The target is ParE1/3/4, a bacterial toxin of the ParE family. The binding site lies along two neighboring helices and a short strand at its N-terminus, where hydrophobic side chains sit among charged and polar ones. The binder is a nanobody, numbered sequentially along its chain rather than by an antibody convention. All structures and binding outcomes here were computed, not measured.

Target sequence: MQVKWLKKALQNLDAEAEYIAEKDPAAARTVVQRIVNSISLLPETPTLGRPGRIPGTRELIVVDTRYIVPYRVRPRLRRIEILRIFHSSRRPPNRW

Starting nanobody: QVQLVESGGGLVQAGDSLRLSCAASGLVDDILTMGWFRQAPGREREFVASILAAGSFSYGTDSVKGRFAISRDNAKNTMYLQMNSLKPEDTAVYYCAARLTSSTTRGYDYWGQGTQVTVSS

Modelled complex:
């Protein structure tokens, strides 16, 4: 099963990392590594995240960060789709 | 499925600048991270710098901090390493690498052939 990031998720990662880096560049790198590494576990364990707020999605909680990764499992396509990356203090959108 | 080709290496004197380029082709839309590594004779390959897909966040190792700047031009699918204030200890083969969004490992999935940088004192 392969992981595909939607363009918005790639943009979210860059924006969040840049935001953290304004005050703490080392922390930004650490957070990026934790997000990417956690997502890389999904092919082996697609149910690792909790059922998402939006039907048909799941949400991966990134350990030791305040980031949440909404994703969708597409079994027929052998694909996991990373929809967004957002900070838990922010209001999620009504749809992905 | 991604091909990477480095260019821009050469022989320079200490204090000089060089700009390395890495042209990416193939499944470039699936690239999550691109990076530069280097390997000096008799040493293990070491990380130099990396940049995320959107090109806004980058990170460089401490030994090159303030001297090297990584960037990418997504319209050309090309990553750059601007190397300023070069020192003899920067002498190495420099490799471009790419990690895909589909990677299941912690490392980089594709590597270029390398470009030689030699800095004389």
């Amino acid at each position: 099963m392969q992981v595909k990031w939607l363009k918005k998720a790639l943009q979210n990662l860059d924006a969040e990392a840049e935001y953290i880096a304004e005050k703490d560049p080392a922390a930004a790198r650490t957070v990026v590594q934790r997000i990417v590494n956690s997502i890389s576990l999904l092919p082996e364990t697609p149910t690792l995240g909790r059922p998402g707020r939006i039907p048909g999605t799941r949400e991966l909680i990134v350990v030791d960060t305040r980031y949440i990764v909404p994703y969708r499992v597409r079994p027929r396509l052998r694909r996991i789709e990373i929809l967004r990356i957002f900070h838990s203090s922010r209001r999620p959108p009504n749809r992905w | 499925q991604v091909q990477l080709v480095e260019s821009g290496g050469g022989l320079v004197q200490a204090g000089d600048s060089l700009r390395l380029s890495c042209a990416a082709s193939g499944l470039v839309d699936d690239i999550l991270t691109m990076g530069w590594f280097r390997q000096a004779p008799g040493r293990e390959r070491e990380f130099v710098a990396s940049i995320l897909a959107a090109g806004s966040f980058s990170y460089g190792t401490d030994s090159v901090k303030g001297r090297f700047a990584i960037s990418r031009d997504n319209a050309k699918n090309t990553m750059y390493l601007q190397m300023n204030s070069l020192k003899p200890e920067d002498t190495a083969v420099y490799y471009c690498a790419a990690r895909l969004t589909s990677s299941t490992t912690r490392g980089y999935d594709y590597w270029g052939q390398g470009t030689q940088v030699t800095v004389s004192s």

In the starting model, the nanobody's CDR2 loop gathered around target Asp14, while CDR1 and CDR3 both reached target Trp5. Each variant was built on the best design so far, called the template, and compared with it.

Owing to Thr33Glu in CDR1 and Phe57Tyr in CDR2, the complex was predicted to strengthen. Position 33 made no lasting contact either way. Tyr57 kept phenylalanine's backbone hydrogen bond to target Asp14 and its packing on Ala17, Ala21 and Ala28, and traded Val32 for packing on Asp14 and Glu18. A ring with a polar tip plausibly suits this alanine patch with acidic edges, though neither substitution was tested alone. Both entered the template.

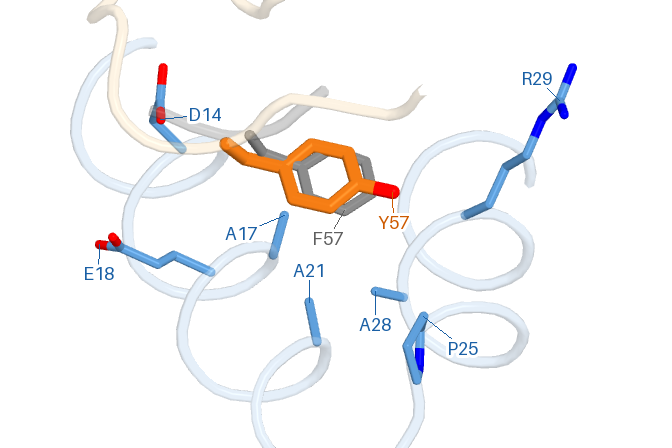
Phe57Tyr near target Asp14, Ala17, Glu18, Ala21 and Ala28, with the old side chain gray, the new one orange and target residues blue. Throughout, dashed lines are the polar contacts of just the one model drawn; a bond that most other predictions lack is treated as absent in the text.

Tyr57Lys appeared strongly detrimental to predicted binding. Lysine only grazed target Glu18, giving up the alanine patch and the backbone bond to Asp14. Even with acids nearby, a flexible, charged chain seemed a poor replacement for a broad ring.

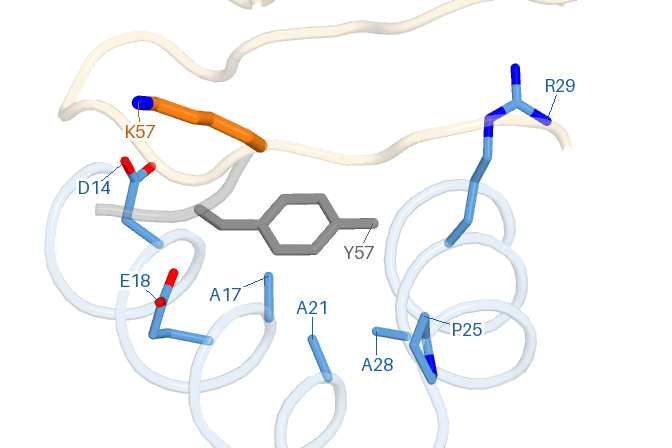
Tyr57Lys beside target Asp14, Ala17, Glu18, Ala21 and Ala28.

Ala54Arg, in CDR2, presumably made the binder inferior to the template in modelled binding. Arginine packed on target Leu10, Gln11 and Asp14 but formed no salt bridge, and binder positions 54 and 57 both lost their backbone bonds to Asp14. Tyr57 found new hydrogen bonds to the backbone of target Pro25 and Arg29, suggesting that the long side chain had displaced the loop.

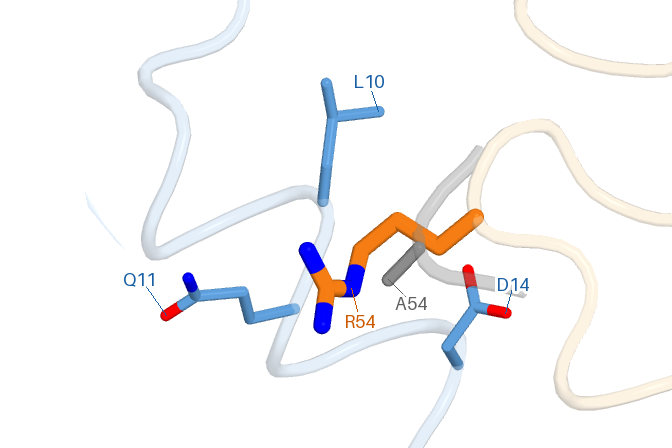
Ala54Arg with target Leu10, Gln11 and Asp14.

The computed effect of Ser56Thr, also in CDR2, was about neutral. Threonine lost serine's packing on target Asp14 but preserved the backbone hydrogen bond, which may have mattered more. The template kept serine.

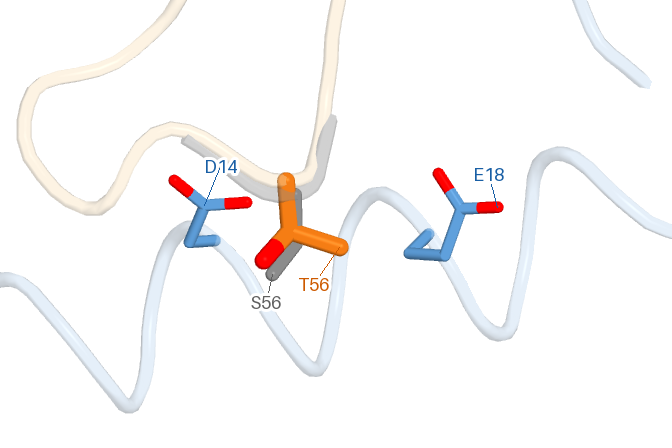
Ser56Thr with target Asp14 and Glu18.

With Tyr59Gln in CDR2 and Arg106Glu in CDR3, the modelled complex grew stronger. Gln59 still leaned on target Arg29, without tyrosine's hydrogen bond. Position 106 went from brushing target Asn37 to brushing Gln33, and binder Arg99 gained a hydrogen bond to Gln33 while nearing the like-charged Arg29. Swapping a positive charge for a negative one may suit this arginine-rich target, but the contacts did not settle which substitution helped. Both were carried forward.

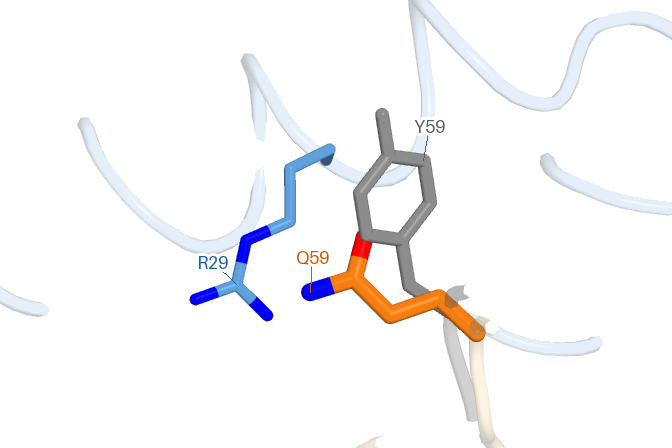
Tyr59Gln next to target Arg29.

Ala54Pro appeared beneficial to predicted binding. Proline packed on target Leu10 and Asp14, where alanine had touched Gln11 and Asp14. Binder positions 54 and 55 lost their backbone bonds to Asp14, but the Ser56 side chain gained a bond to it, and Tyr57 reached target Val32. Proline restricts the backbone, so it may have held the loop in a shape that fitted the helix. It joined the template.

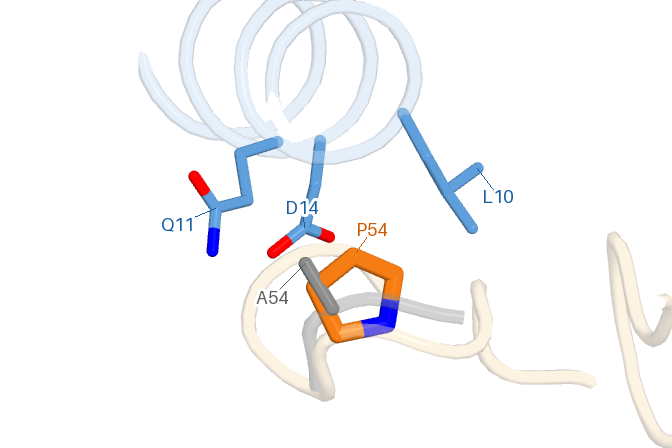
Ala54Pro against target Leu10, Gln11 and Asp14.

For binding the target, Thr101Asn in CDR3 was expected to leave the design inferior to the template. Asparagine still packed on target Trp5 and added a backbone hydrogen bond to it, so the contacts did not explain the decline. An extra hydrogen bond was no guarantee of a better design.

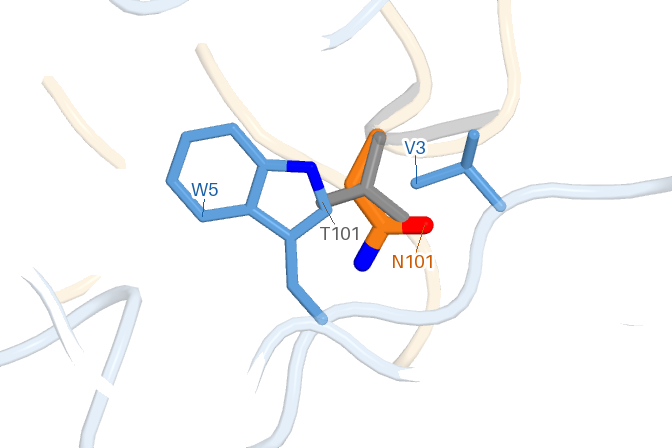
Thr101Asn near target Val3 and Trp5.

The predicted effect of Arg99Tyr with Thr101Ile, both in CDR3, was severely detrimental. Tyr99 removed the like-charge pairing with target Arg29 but found no steady partner, while Ile101 extended threonine's packing from Trp5 to Val3. Binder Tyr57 slipped off target Val32, although that hardly accounted for so large a drop, and neither substitution could be singled out.

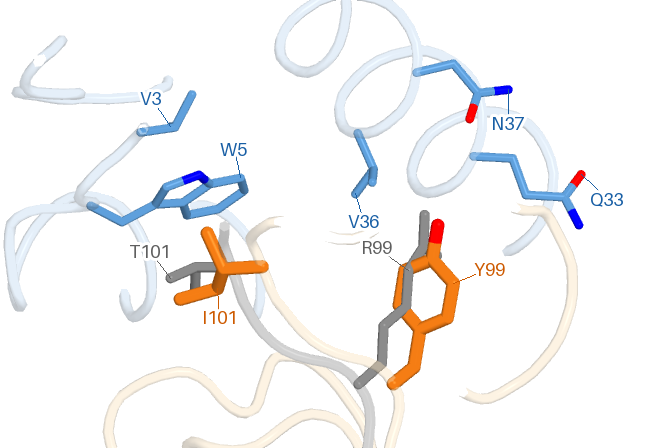
Arg99Tyr and Thr101Ile with target Val3, Trp5, Gln33, Val36 and Asn37.

Owing to Ala53Ser and Gly55Asn in CDR2, the computed complex weakened sharply. The original residues had only skimmed target Leu10 and Asp14, respectively, yet the variant could not be placed reliably on the target. These small residues flanking Pro54 may matter more for the loop's shape than for contact.

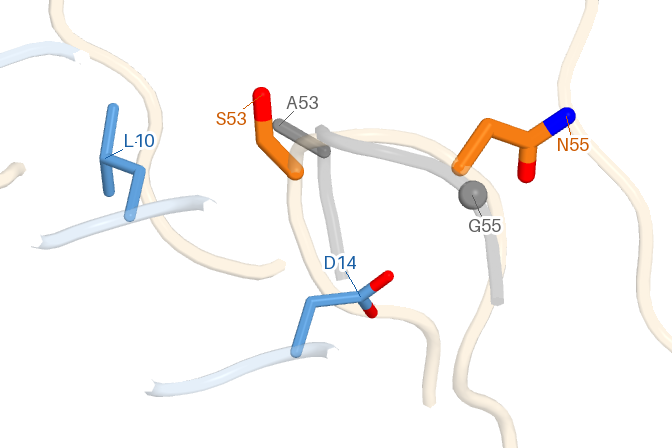
Ala53Ser and Gly55Asn with target Leu10 and Asp14.

Leu52Arg with Ser56Asn, again in CDR2, appeared highly detrimental to modelled binding. Leu52 had rested on target Leu13 and Asp14, while Ser56 had bonded to Asp14 through both backbone and side chain and touched Glu18. No dependable binding arrangement emerged, perhaps because a charge replaced a hydrophobic contact, or because asparagine could not reproduce serine's geometry.

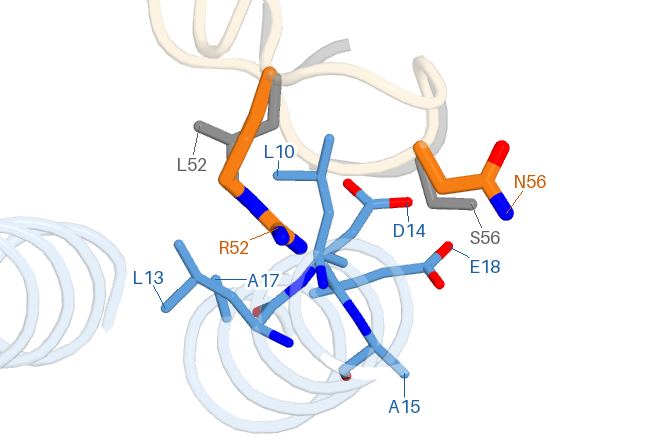
Leu52Arg and Ser56Asn, overlaid on the earlier design's pose, with target Leu10, Leu13, Asp14, Ala17 and Glu18.

In predicted binding, Glu33Trp in CDR1 with Gly55Glu in CDR2 left the design far inferior to the template. By this stage, binder Glu33 had formed a salt bridge with target Arg29, which tryptophan cannot make. Glu55, meanwhile, put an acid where glycine had lain close to target Asp14. Either could have hurt, and the variant's position on the target was too uncertain to tell.

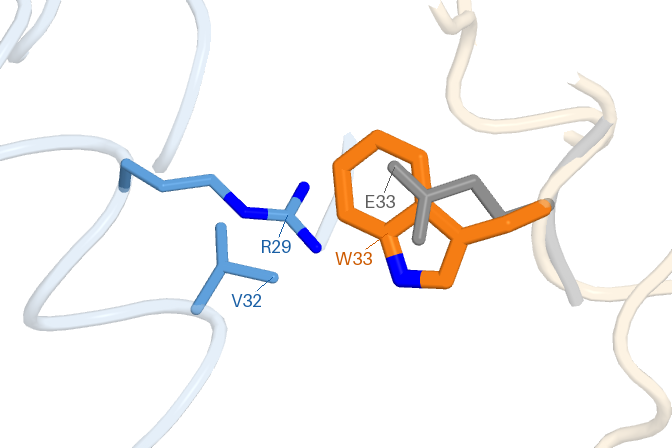
Glu33Trp, overlaid on the earlier design's pose, near target Arg29 and Val32.

The computed effect of Ala53Phe was strongly unfavorable. The ring made no more than alanine's glancing contact with target Leu10, and binder Ser56 lost its packing on Glu18. The added bulk may have strained the loop, though these small contact changes left the size of the loss unexplained.

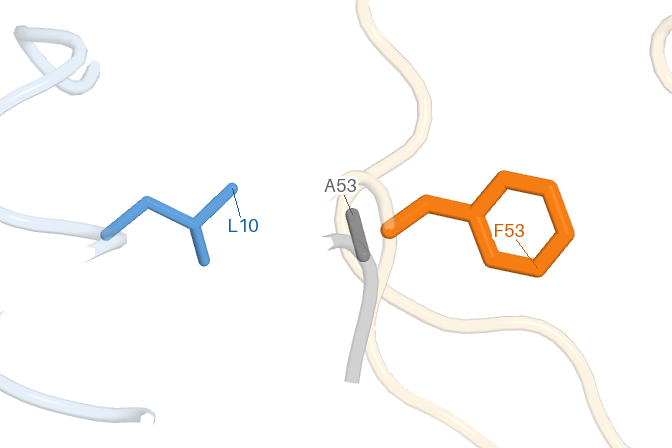
Ala53Phe beside target Leu10.

With Tyr57Glu, the complex was predicted to become much weaker. The template's tyrosine spanned both target helices, touching Ala17, Glu18, Ala21, Ala28, Arg29 and Val32, whereas the glutamate variant had no convincing placement. Like lysine, glutamate probably could not cover this largely nonpolar patch, and it may also have been repelled by target Asp14 and Glu18.

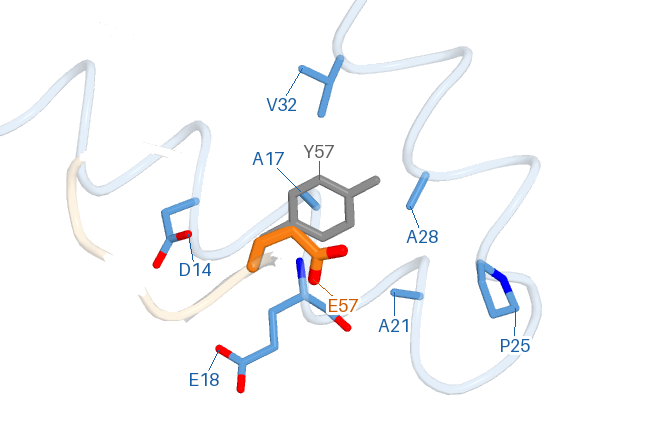
Tyr57Glu among target Asp14, Ala17, Glu18, Ala21, Ala28 and Val32.

Pro54Ala with Glu106Arg, a return to the starting residues, appeared very damaging to predicted binding. Binder positions 54 and 55 regained their backbone bonds to target Asp14, but Ser56 lost its side-chain bond and Tyr57 left Val32, reversing what proline had brought. Arg106 only brushed target Gln33 and Asn37, whereas Glu106 had come to hydrogen-bond with Asn37. Both reversions may have contributed.

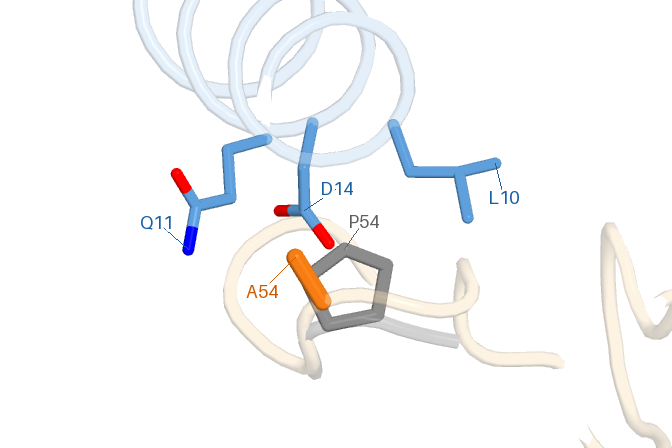
Pro54Ala with target Leu10, Gln11 and Asp14.

Pro54Gly presumably made the binder inferior to the template in computed binding. Glycine lost proline's packing on target Leu10 and scarcely met Asp14, while binder Leu52 let go of Asp14 and Tyr57 of Val32. This fitted the idea that position 54 benefits from a compact, rigid residue.

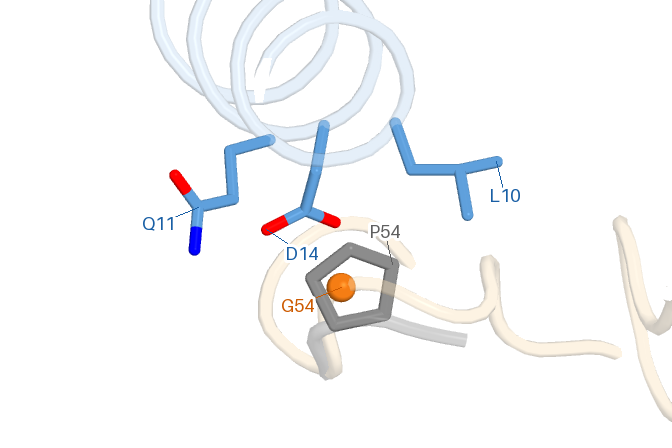
Pro54Gly with target Leu10, Gln11 and Asp14.

The effect of Leu52Asp on predicted binding was heavily detrimental. Leucine had packed on target Leu13 and Asp14, and with aspartate no reliable complex was found. A likely reason is that it removed a hydrophobic contact while placing one acid beside another.

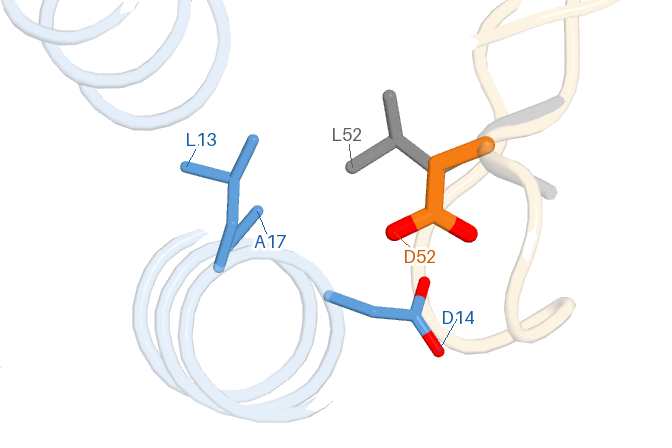
Leu52Asp, overlaid on the earlier design's pose, near target Leu13, Asp14 and Ala17.

With Ser103Asn in CDR3, the modelled complex held about as well as before. Serine had just grazed target Ser40. Asparagine made no lasting contact, and binder Thr104 packed on Ser40 instead, suggesting a tolerant position at the interface's edge. The template was unchanged.

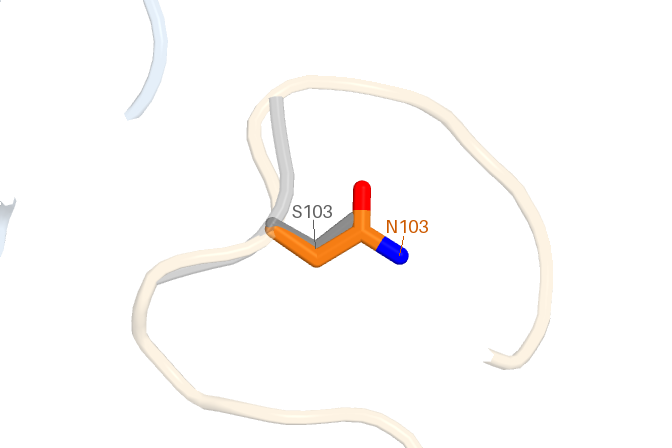
Ser103Asn, with no target residue close enough to be drawn.

Leu52Thr with Ser56Tyr appeared sharply detrimental to computed binding. The variant could not be positioned with confidence. Threonine offers less hydrophobic reach toward target Leu13 than leucine, and tyrosine may be too large for serine's place beside Asp14 and Glu18, but the two effects could not be separated.

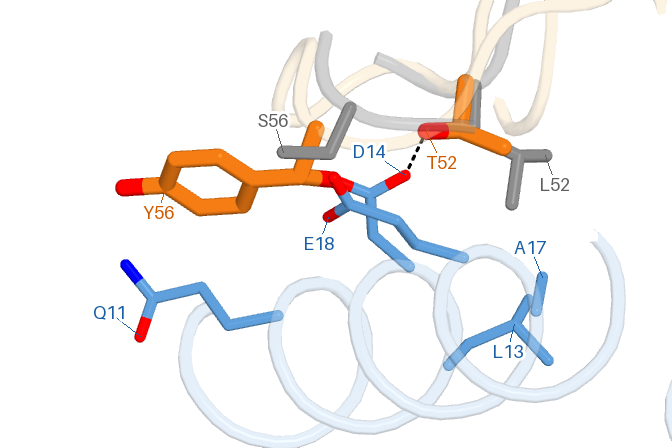
Leu52Thr and Ser56Tyr with target Gln11, Leu13, Asp14, Ala17 and Glu18.

The best design overall carried Thr33Glu, Ala54Pro, Phe57Tyr, Tyr59Gln and Arg106Glu. It was predicted to bind far better than the starting nanobody, with a confidently modelled interface.

Final nanobody: QVQLVESGGGLVQAGDSLRLSCAASGLVDDILEMGWFRQAPGREREFVASILAPGSYSQGTDSVKGRFAISRDNAKNTMYLQMNSLKPEDTAVYYCAARLTSSTTEGYDYWGQGTQVTVSS

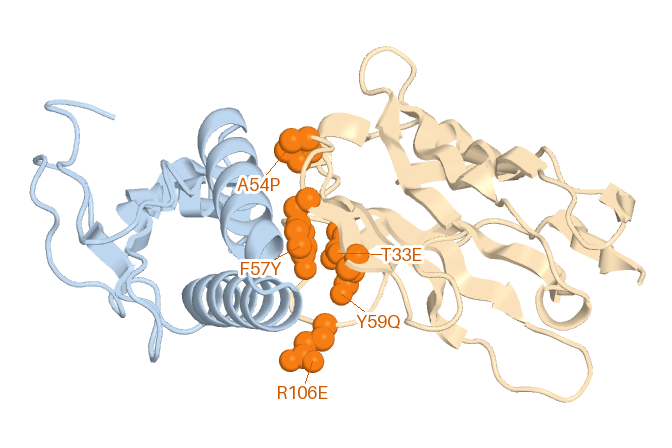
The final complex, with the target pale blue, the binder pale orange and side chains that differ from the start shown as orange spheres.

For this target, the predictions favor a firmly shaped CDR2 wrapped around target Asp14. That means hydrophobic leucine at binder position 52 against target Leu13, proline at 54 against Leu10, a small hydroxyl-bearing residue at 56, and an aromatic ring at 57 over the alanine patch between the helices. Around this core, the favored model pairs binder Asp30 and Glu33 with target Lys4 and Arg29, rests Gln59 on Arg29, bonds Glu106 to Asn37, and packs Leu32 and Thr101 on Trp5, though most of these were not tested in isolation. The predictions argue against charge at binder positions 52 and 57, bulk at 53, and a long or very flexible residue at 54. They also suggest keeping Gly55, which was only ever replaced alongside another substitution.